# Designing a minibinder against an Acidimicrobiales anti-sigma factor

The target is an anti-sigma factor from an Acidimicrobiales bacterium.

Target sequence: MSDTVELTLPIRADLVVLARFAAATIASRADFDVEEIEDLRLAVDELCISVADGSADGRLELRFQREEDEVRVECSFVAAPGAERQDGWATDPQSELSNRIVDALVDEHGQDHDGGRQRAWLRKRRAQRPL

Starting binder: MSEEEEELIELRKLIARLLRSYAESGGNPFNPREFVSLLKLLVMRKMEFYGISVDAVISSLRELYNASPDEVKEIIKELIEEIAEEERRRRRRR

Folding the sequences together gives this model.
């Protein structure tokens, strides 16, 4: 059983919150408990903000995937035509902050370039429960 | 609930969650001062992105201090002091 949701969002605080809603919905379908849903929501918010890196010129492309009890989230930055992205990825304190936050909340995460775009991703699986 | 109040709740949840993770890990990989500096960066970035006032953040952090176990209270106290000092620095530079 699987679900896929794709969002394209402007980098605006009042619209980036939609990613948190999508995260909660997908986590609920993966049968996460309340704490796991909250952890995923917090992680997705961080993913979006870290990829945006304070820039307002561009958009975020997100992909949420659920396969049974595992959720994957990817976030890519797409610059506006003619705009230049700040070098947020090269800033050590911001990279350290993002890594610390996401490490506390999810099972795996990473950063890379996909098709020349800066991308961050995460994976979280529902905790195993005793039978 | 206002947008500011919603984002304060989310920020408080995140800080509390990070404090719990830090305490459970025995402070690895950061010493307490490094962790406070990272939390300050987190708070400042969220304030700017979501438009949260410094007074609202400090008030929320004082509530968190009162609700937290002793092992993290000093971290929260230092975080409040750092945010207040950073706000004073920014006012001088204007």
């Amino acid at each position: 059983m699987s679900d896929t949701v794709e969002l394209t969002l402007p980098i605006r605080a009042d619209l980036v919150v939609l990613a948190r809603f999508a995260a909660a919905t997908i986590a609920s379908r993966a049968d996460f408990d309340v704490e796991e849903i909250e952890d995923l929501r917090l992680a997705v918010d961080e993913l979006c903000i870290s990829v945006a890196d304070g820039s307002a010129d561009g958009r975020l492309e997100l992909r949420f995937q659920r396969e049974e009890d595992e959720v994957r989230v990817e976030c890519s930055f797409v610059a506006a035509p003619g705009a230049e992205r700040q070098d947020g990825w090269a800033t050590d304190p911001q990279s350290e902050l993002s890594n610390r936050i996401v490490d506390a909340l999810v099972d795996e995460h990473g950063q890379d370039h996909d098709g020349g775009r800066q991308r961050a991703w995460l994976r979280k699986r529902r905790a195993q429960r005793p039978l | 609930m206002s947008e500011e109040e919603e984002e304060l709740i989310e920020l408080r949840k995140l800080i509390a969650r990070l404090l719990r993770s830090y305490a459970e890990s025995g402070g690895n990989p950061f010493n307490p001062r490094e962790f406070v500096s990272l939390l300050k960066l987190l708070v400042m970035r969220k304030m700017e992105f979501y438009g949260i006032s410094v007074d609202a953040v400090i008030s929320s952090l004082r509530e968190l201090y009162n609700a937290s176990p002793d092992e993290v209270k000093e971290i929260i106290k230092e975080l409040i002091e750092e945010i207040a000092e950073e706000e004073r620095r920014r006012r001088r530079r204007r």

Every structure and binding outcome here comes from computation rather than experiment.

## E7->A + R17->H

Would you expect E7->A + R17->H to bind more strongly or more weakly than its parent, the starting binder?

Prediction: Much more weakly, so the parent stays. In the binder's first helix, E7 forms a salt bridge with target R20, while R17 pairs with target D39 and hydrogen-bonds to the backbone of A104. Alanine makes no steady contact, and histidine only rests against target L105. Either loss could explain the drop.

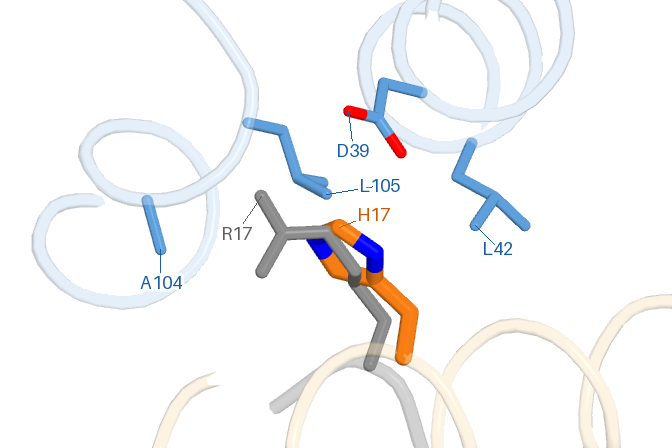
R17->H near target D39, A104 and L105, with the old side chain gray, the new one orange and target residues blue. Each close-up shows one of several predicted models, with close polar atoms joined by dashes; the text follows the consensus of the predictions, so the two can differ.

## F35->G + L38->M

True or false: F35->G + L38->M, in the second helix, strengthens predicted binding.

Prediction: False; it is essentially unchanged, and neither change is kept. Binder position 35 has no steady target contact before or after. Methionine preserves leucine's contact with target L97 and adds R100, but binder F30 loses R100, perhaps making an even trade.

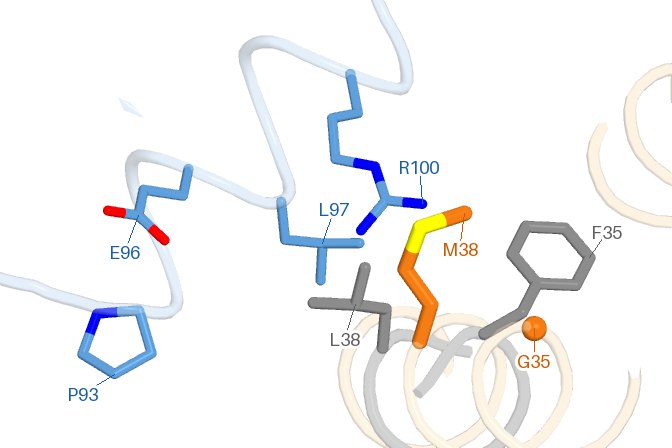
F35->G + L38->M, with target P93, E96, L97 and R100.

## S21->M + L38->W

Is S21->M + L38->W worth pursuing for binding?

Prediction: No, it binds worse. Methionine in the first helix settles against target A104, which serine only grazes, and tryptophan adds target R100 to leucine's contact with L97. Binder R17, however, loses target L105. The added bulk may disturb the fit, though neither change can be singled out.

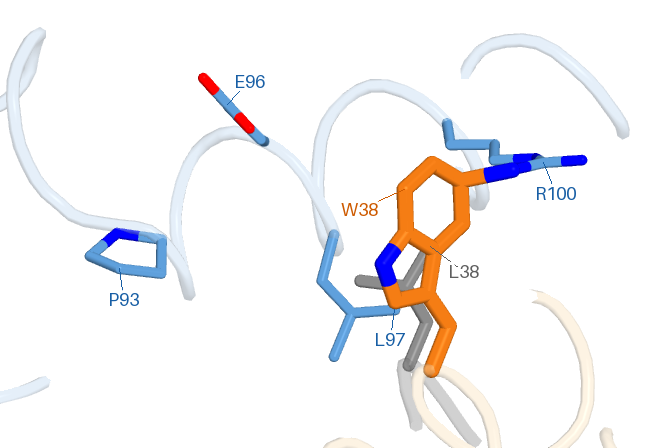
L38->W, with target P93, E96, L97 and R100.

## E3->F

Is E3->F expected to bind more strongly than the parent?

Prediction: Yes, and it becomes the new parent. Glutamate, near the start of the first helix, has no steady partner. Phenylalanine lies against target A13, D14 and V17, while binder Y50 gains V17 and binder E10 gains target R20. The ring probably helps by covering a small hydrophobic patch, and it also removes a negative charge near target D14.

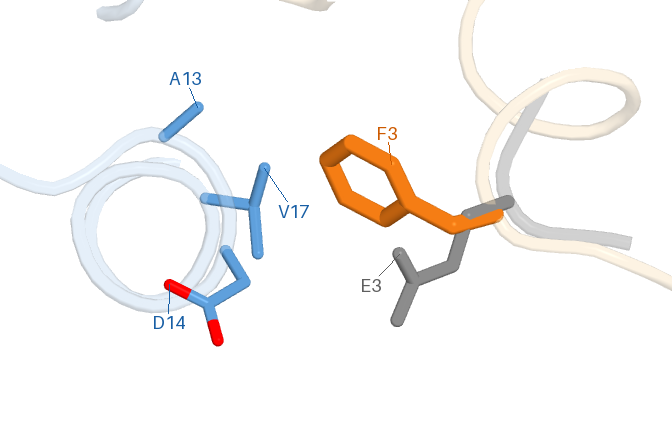
E3->F, with target A13, D14 and V17.

## R17->K + F30->L

With R17->K + F30->L, would you expect a stronger or a weaker binder?

Prediction: Weaker, so both changes are dropped. Lysine keeps arginine's salt bridge to target D39, adds bridges to E35 and E38, and touches L42. In the binder's loop, leucine reaches target R100, which F30 does not in this parent. These gains do not explain the decline, but binder E10 and Y50 lose their recently acquired contacts, which may signal a shifted fit.

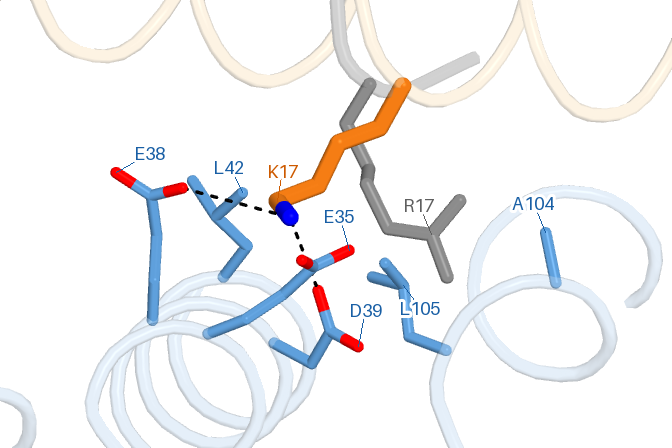
R17->K, with target E35, E38, D39, L42, A104 and L105.

## E7->Q + F30->L

True or false: E7->Q + F30->L strengthens predicted binding.

Prediction: True, and both changes carry forward. Glutamine replaces the salt bridge to target R20 with a hydrogen bond, and leucine again reaches target R100. A neutral polar partner seems sufficient for that arginine, although the credit cannot be divided. Since L30 appears in both mutants, lysine is the likelier cause of the previous decline.

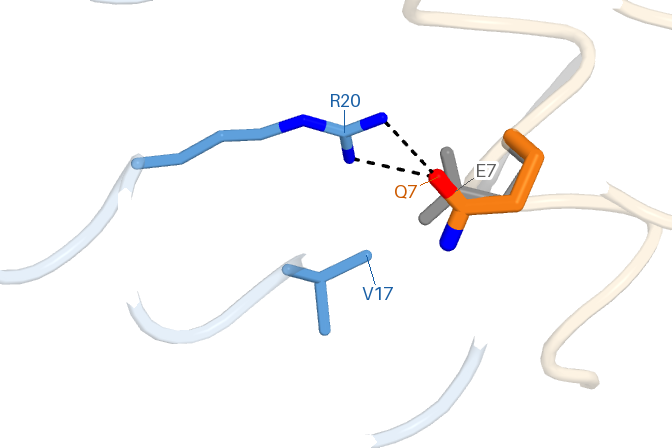
E7->Q, with target V17 and R20.

## F3->L + E10->A

Does F3->L + E10->A deserve pursuing for binding?

Prediction: No, it binds far worse. Leucine retains target D14 but loses A13 and V17. Further along the first helix, E10 touches target R20 and pairs with R41, despite lying near the like-charged E38; alanine merely brushes target L42. Both smaller side chains plausibly leave too much surface uncovered.

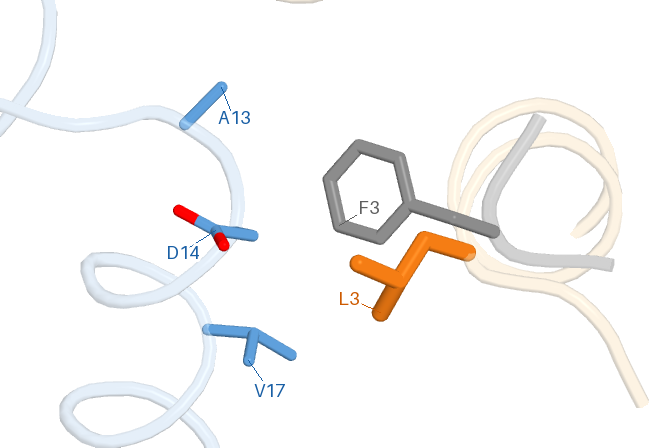
F3->L, with target A13, D14 and V17.

## S21->H

Is S21->H expected to bind more strongly than the parent?

Prediction: No, the two are about equivalent, and serine stays. Histidine turns a glancing contact with target A104 into a firmer one. An alanine offers little surface to bury, which may be why nothing is gained.

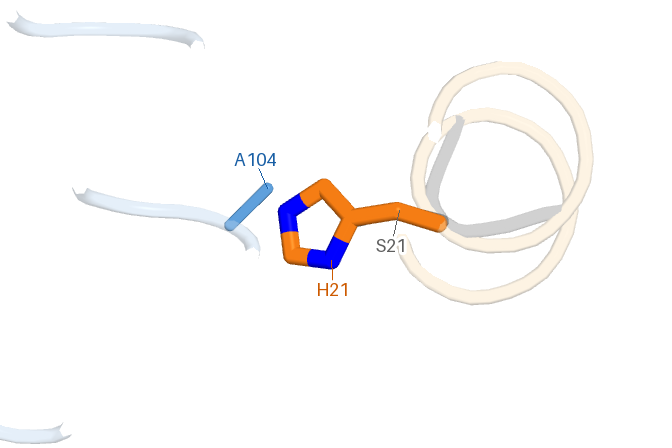
S21->H, with target A104.

## F3->N + R45->T

If F3->N + R45->T is made, do you expect stronger or weaker binding?

Prediction: Far weaker, and the parent stands. Polar asparagine loses the whole patch that F3 covers. In the second helix, R45 forms a salt bridge with target E46, lays its chain along I49 and L97, and hydrogen-bonds to Q94 and S98. Short, uncharged threonine keeps only the Q94 bond. Both losses probably matter.

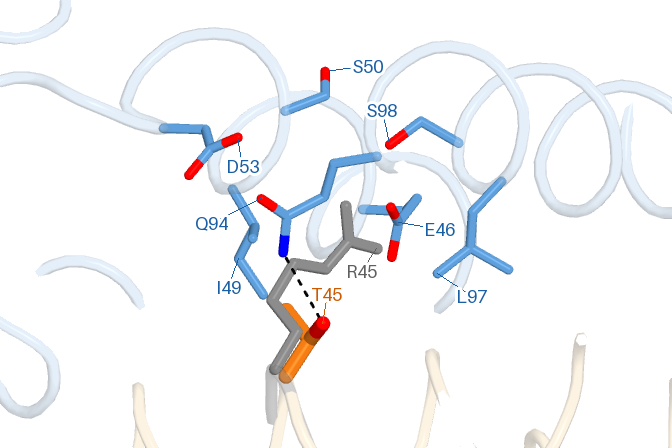
R45->T, with target E46, I49, Q94, L97 and S98.

## F3->L + Y50->L

True or false: F3->L + Y50->L improves predicted binding.

Prediction: False; binding gets much weaker, and neither change is kept. L3 again touches only target D14. In the second helix, Y50 contacts target A13, V17 and I49 and hydrogen-bonds to R20 and D45. Leucine has neither the ring nor the hydroxyl, and hardly reaches A13. Because F3 changes too, the tyrosine's own share is uncertain.

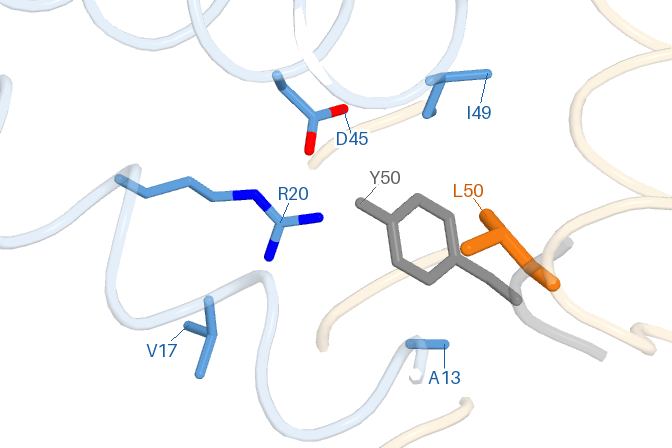
Y50->L, with target A13, V17, R20, D45 and I49.

## L30->M + L41->E

Is L30->M + L41->E worth taking further for binding?

Prediction: Not for binding; it is about the same, so the parent remains. Methionine meets target R100 just as leucine does. Binder L41, in the second helix, only skims target Q94 and L97, and glutamate rests against L97. Tolerance of a charge suggests that this position lies at the interface's rim.

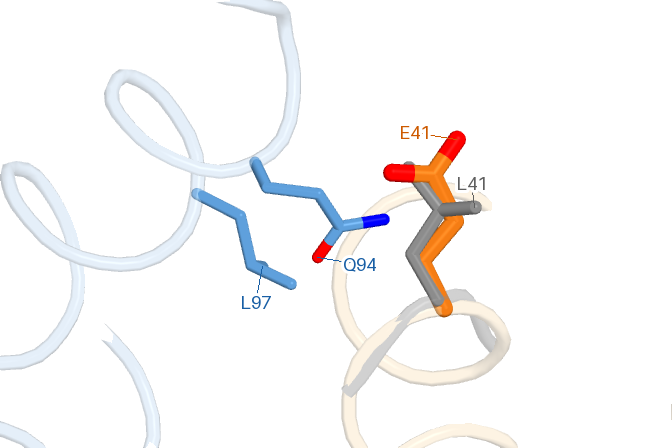
L41->E, with target Q94 and L97.

## R17->A + L41->N

Should R17->A + L41->N bind more strongly than the parent?

Prediction: No, far more weakly, and it is set aside. Alanine gives up arginine's salt bridge to target D39, backbone hydrogen bond to A104 and close contact with L105. Asparagine touches target L97, while binder R45 loses target I49. Since position 41 has already tolerated a polar residue, losing R17 is the likelier cause.

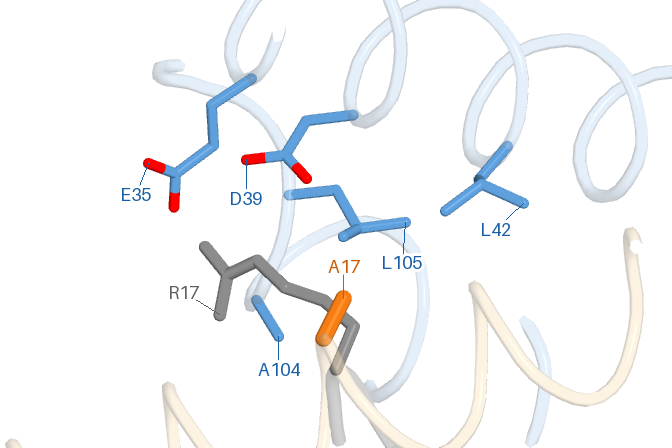
R17->A, with target D39, L42, A104 and L105.

## R20->K + R45->H

Would you expect R20->K + R45->H to make a stronger or a weaker binder?

Prediction: Weaker, so both arginines stay. Binder R20, in the first helix, pairs with target E35, which lysine scarcely reaches. Histidine at binder position 45 holds on to target Q94 but loses E46, I49, L97 and S98. That broader loss probably weighs more, as histidine is shorter than arginine and usually neutral.

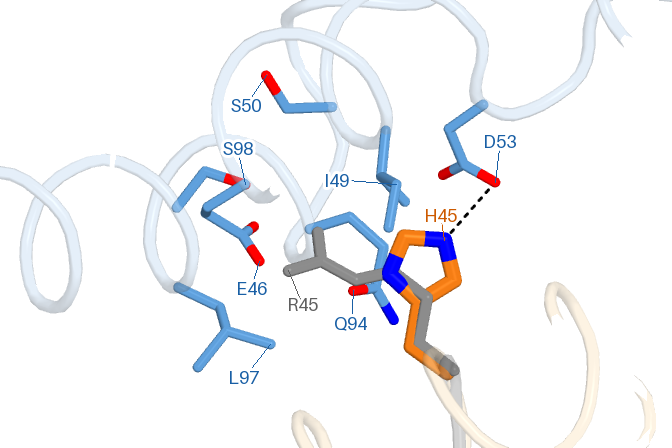
R45->H, with target E46, I49, Q94, L97 and S98.

## Q7->L

True or false: Q7->L strengthens predicted binding.

Prediction: False; binding falls sharply, and glutamine stays. Leucine's side chain cannot accept a hydrogen bond from target R20 and makes only faint contact with it. Along the same helix, binder F3, E10 and R17 lose target V17, R20 and L105, respectively. This single change suggests that a polar partner for target R20 helps seat the whole helix.

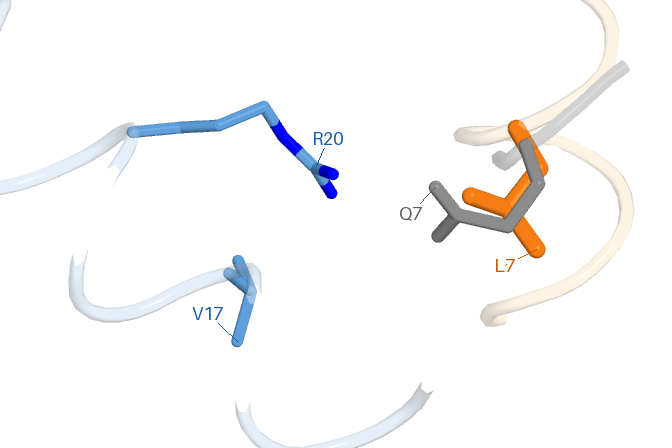
Q7->L, with target V17 and R20.

## R20->E + K46->R

Is R20->E + K46->R worth pursuing for binding?

Prediction: Not for binding; it is comparable to the parent and is not adopted. Reversing the charge of binder R20 removes its salt bridge to target E35. In the second helix, arginine reproduces lysine's bridges to target D45 and E46 and its contact with I49. Unless the changes offset each other, the E35 bridge is dispensable, which points to R45->H as the trouble in R20->K + R45->H.

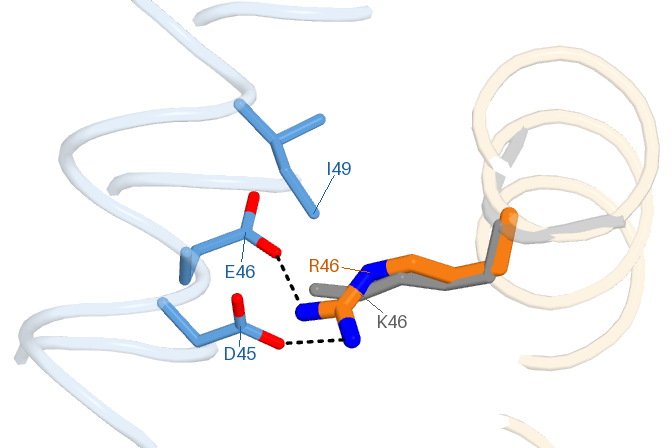
K46->R, with target D45, E46 and I49.

## L38->I

Is L38->I expected to be a stronger binder than the parent?

Prediction: No, roughly equivalent, so leucine stays. Isoleucine keeps target R100 but loses L97, and binder L30 loses R100. The contacts do not explain why these losses cost so little.

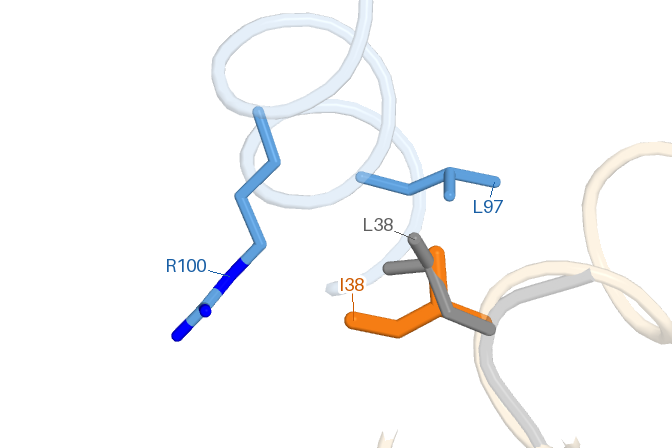
L38->I, with target L97 and R100.

## L14->G + R45->F

If L14->G + R45->F is made, do you expect stronger or weaker binding?

Prediction: Much weaker, and both changes are discarded. Binder L14 nestles against target L42 and I101; glycine removes that hydrophobic side chain and may also loosen the first helix. Phenylalanine touches target I49 and Q94 but cannot reproduce arginine's salt bridge or side-chain hydrogen bonds. Binder F49 and Y50 also lose target V16 and V17, respectively. Either change could be responsible.

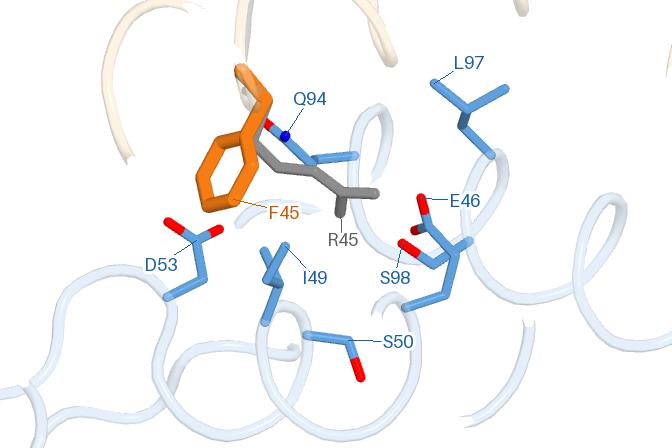
R45->F, with target E46, I49, Q94, L97 and S98.

## E10->W + L38->F

True or false: E10->W + L38->F strengthens predicted binding.

Prediction: True, and both changes are kept. Tryptophan gives up the salt bridge to target R41 but removes the like-charge pairing with E38. It spreads across target R20, R41, L42 and D45, hydrogen-bonding to D45. Phenylalanine keeps target L97 and R100 and adds I101. Binder R17 gains target L42 and binder L41 settles against target L97, though Y50 loses V17. Broader burial probably explains the gain, but neither ring is tested alone.

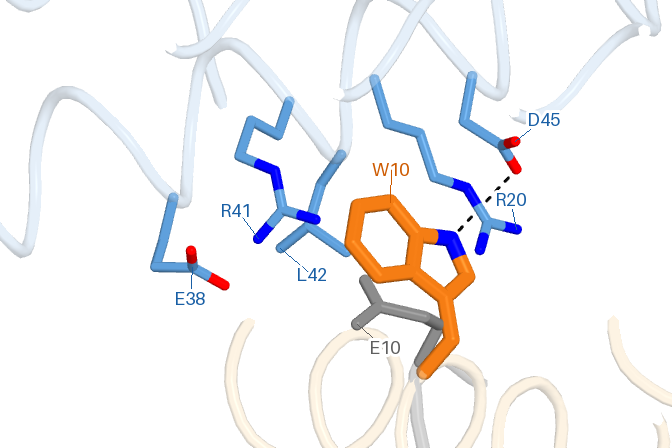
E10->W, with target R20, E38, R41, L42 and D45.

## The final design

The best design overall carries E3->F + E7->Q + E10->W + F30->L + L38->F. It is predicted to bind far better than the starting binder, with a confidently modelled interface.

Final binder: MSFEEEQLIWLRKLIARLLRSYAESGGNPLNPREFVSFLKLLVMRKMEFYGISVDAVISSLRELYNASPDEVKEIIKELIEEIAEEERRRRRRR

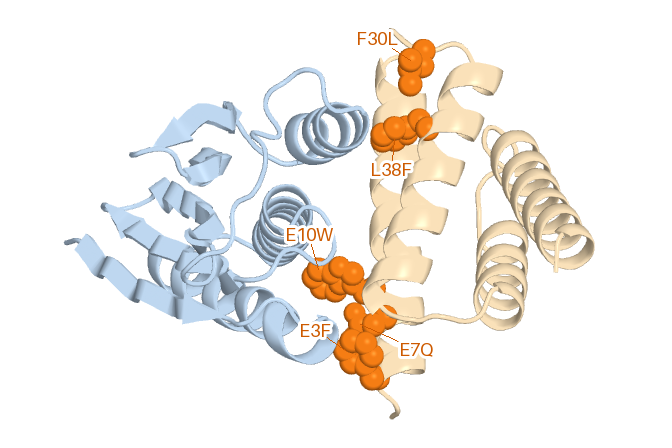
The whole final complex, with the target pale blue, the binder pale orange and side chains that differ from the start as orange spheres.

## What this target wants

The predictions favor two binder helices that cover the target's hydrophobic patches while satisfying the charged residues around them. On the first helix, they favor phenylalanine at position 3, over target A13 and V17, and a hydrogen-bond acceptor such as glutamine at position 7, facing target R20. Both are supported by single changes. Paired changes point to tryptophan at 10, reaching target L42 and D45, hydrophobic leucine at 14, and arginine at 17, spanning target D39, A104 and L105.

On the second helix, the predictions favor arginine at 45, whose chain and charged tip together engage target E46, I49, Q94, L97 and S98. Either lysine or arginine at 46 suits target D45 and E46. Aromatic F49, never varied, and Y50 flank target I49, with the tyrosine also bonding to target R20 and D45. Phenylalanine at 38 and leucine at 30 cover the region around target R100, although these positions seem more forgiving, as do binder positions 20, 21 and 41.

The predictions argue against shrinking the rings at binder positions 3 and 50, putting a nonpolar residue at 7, stripping the side chain at 10 or 14, and replacing R17 or R45, even with lysine in the case of R17. Extra contacts alone are no guarantee of better predicted binding, particularly when neighboring residues lose theirs.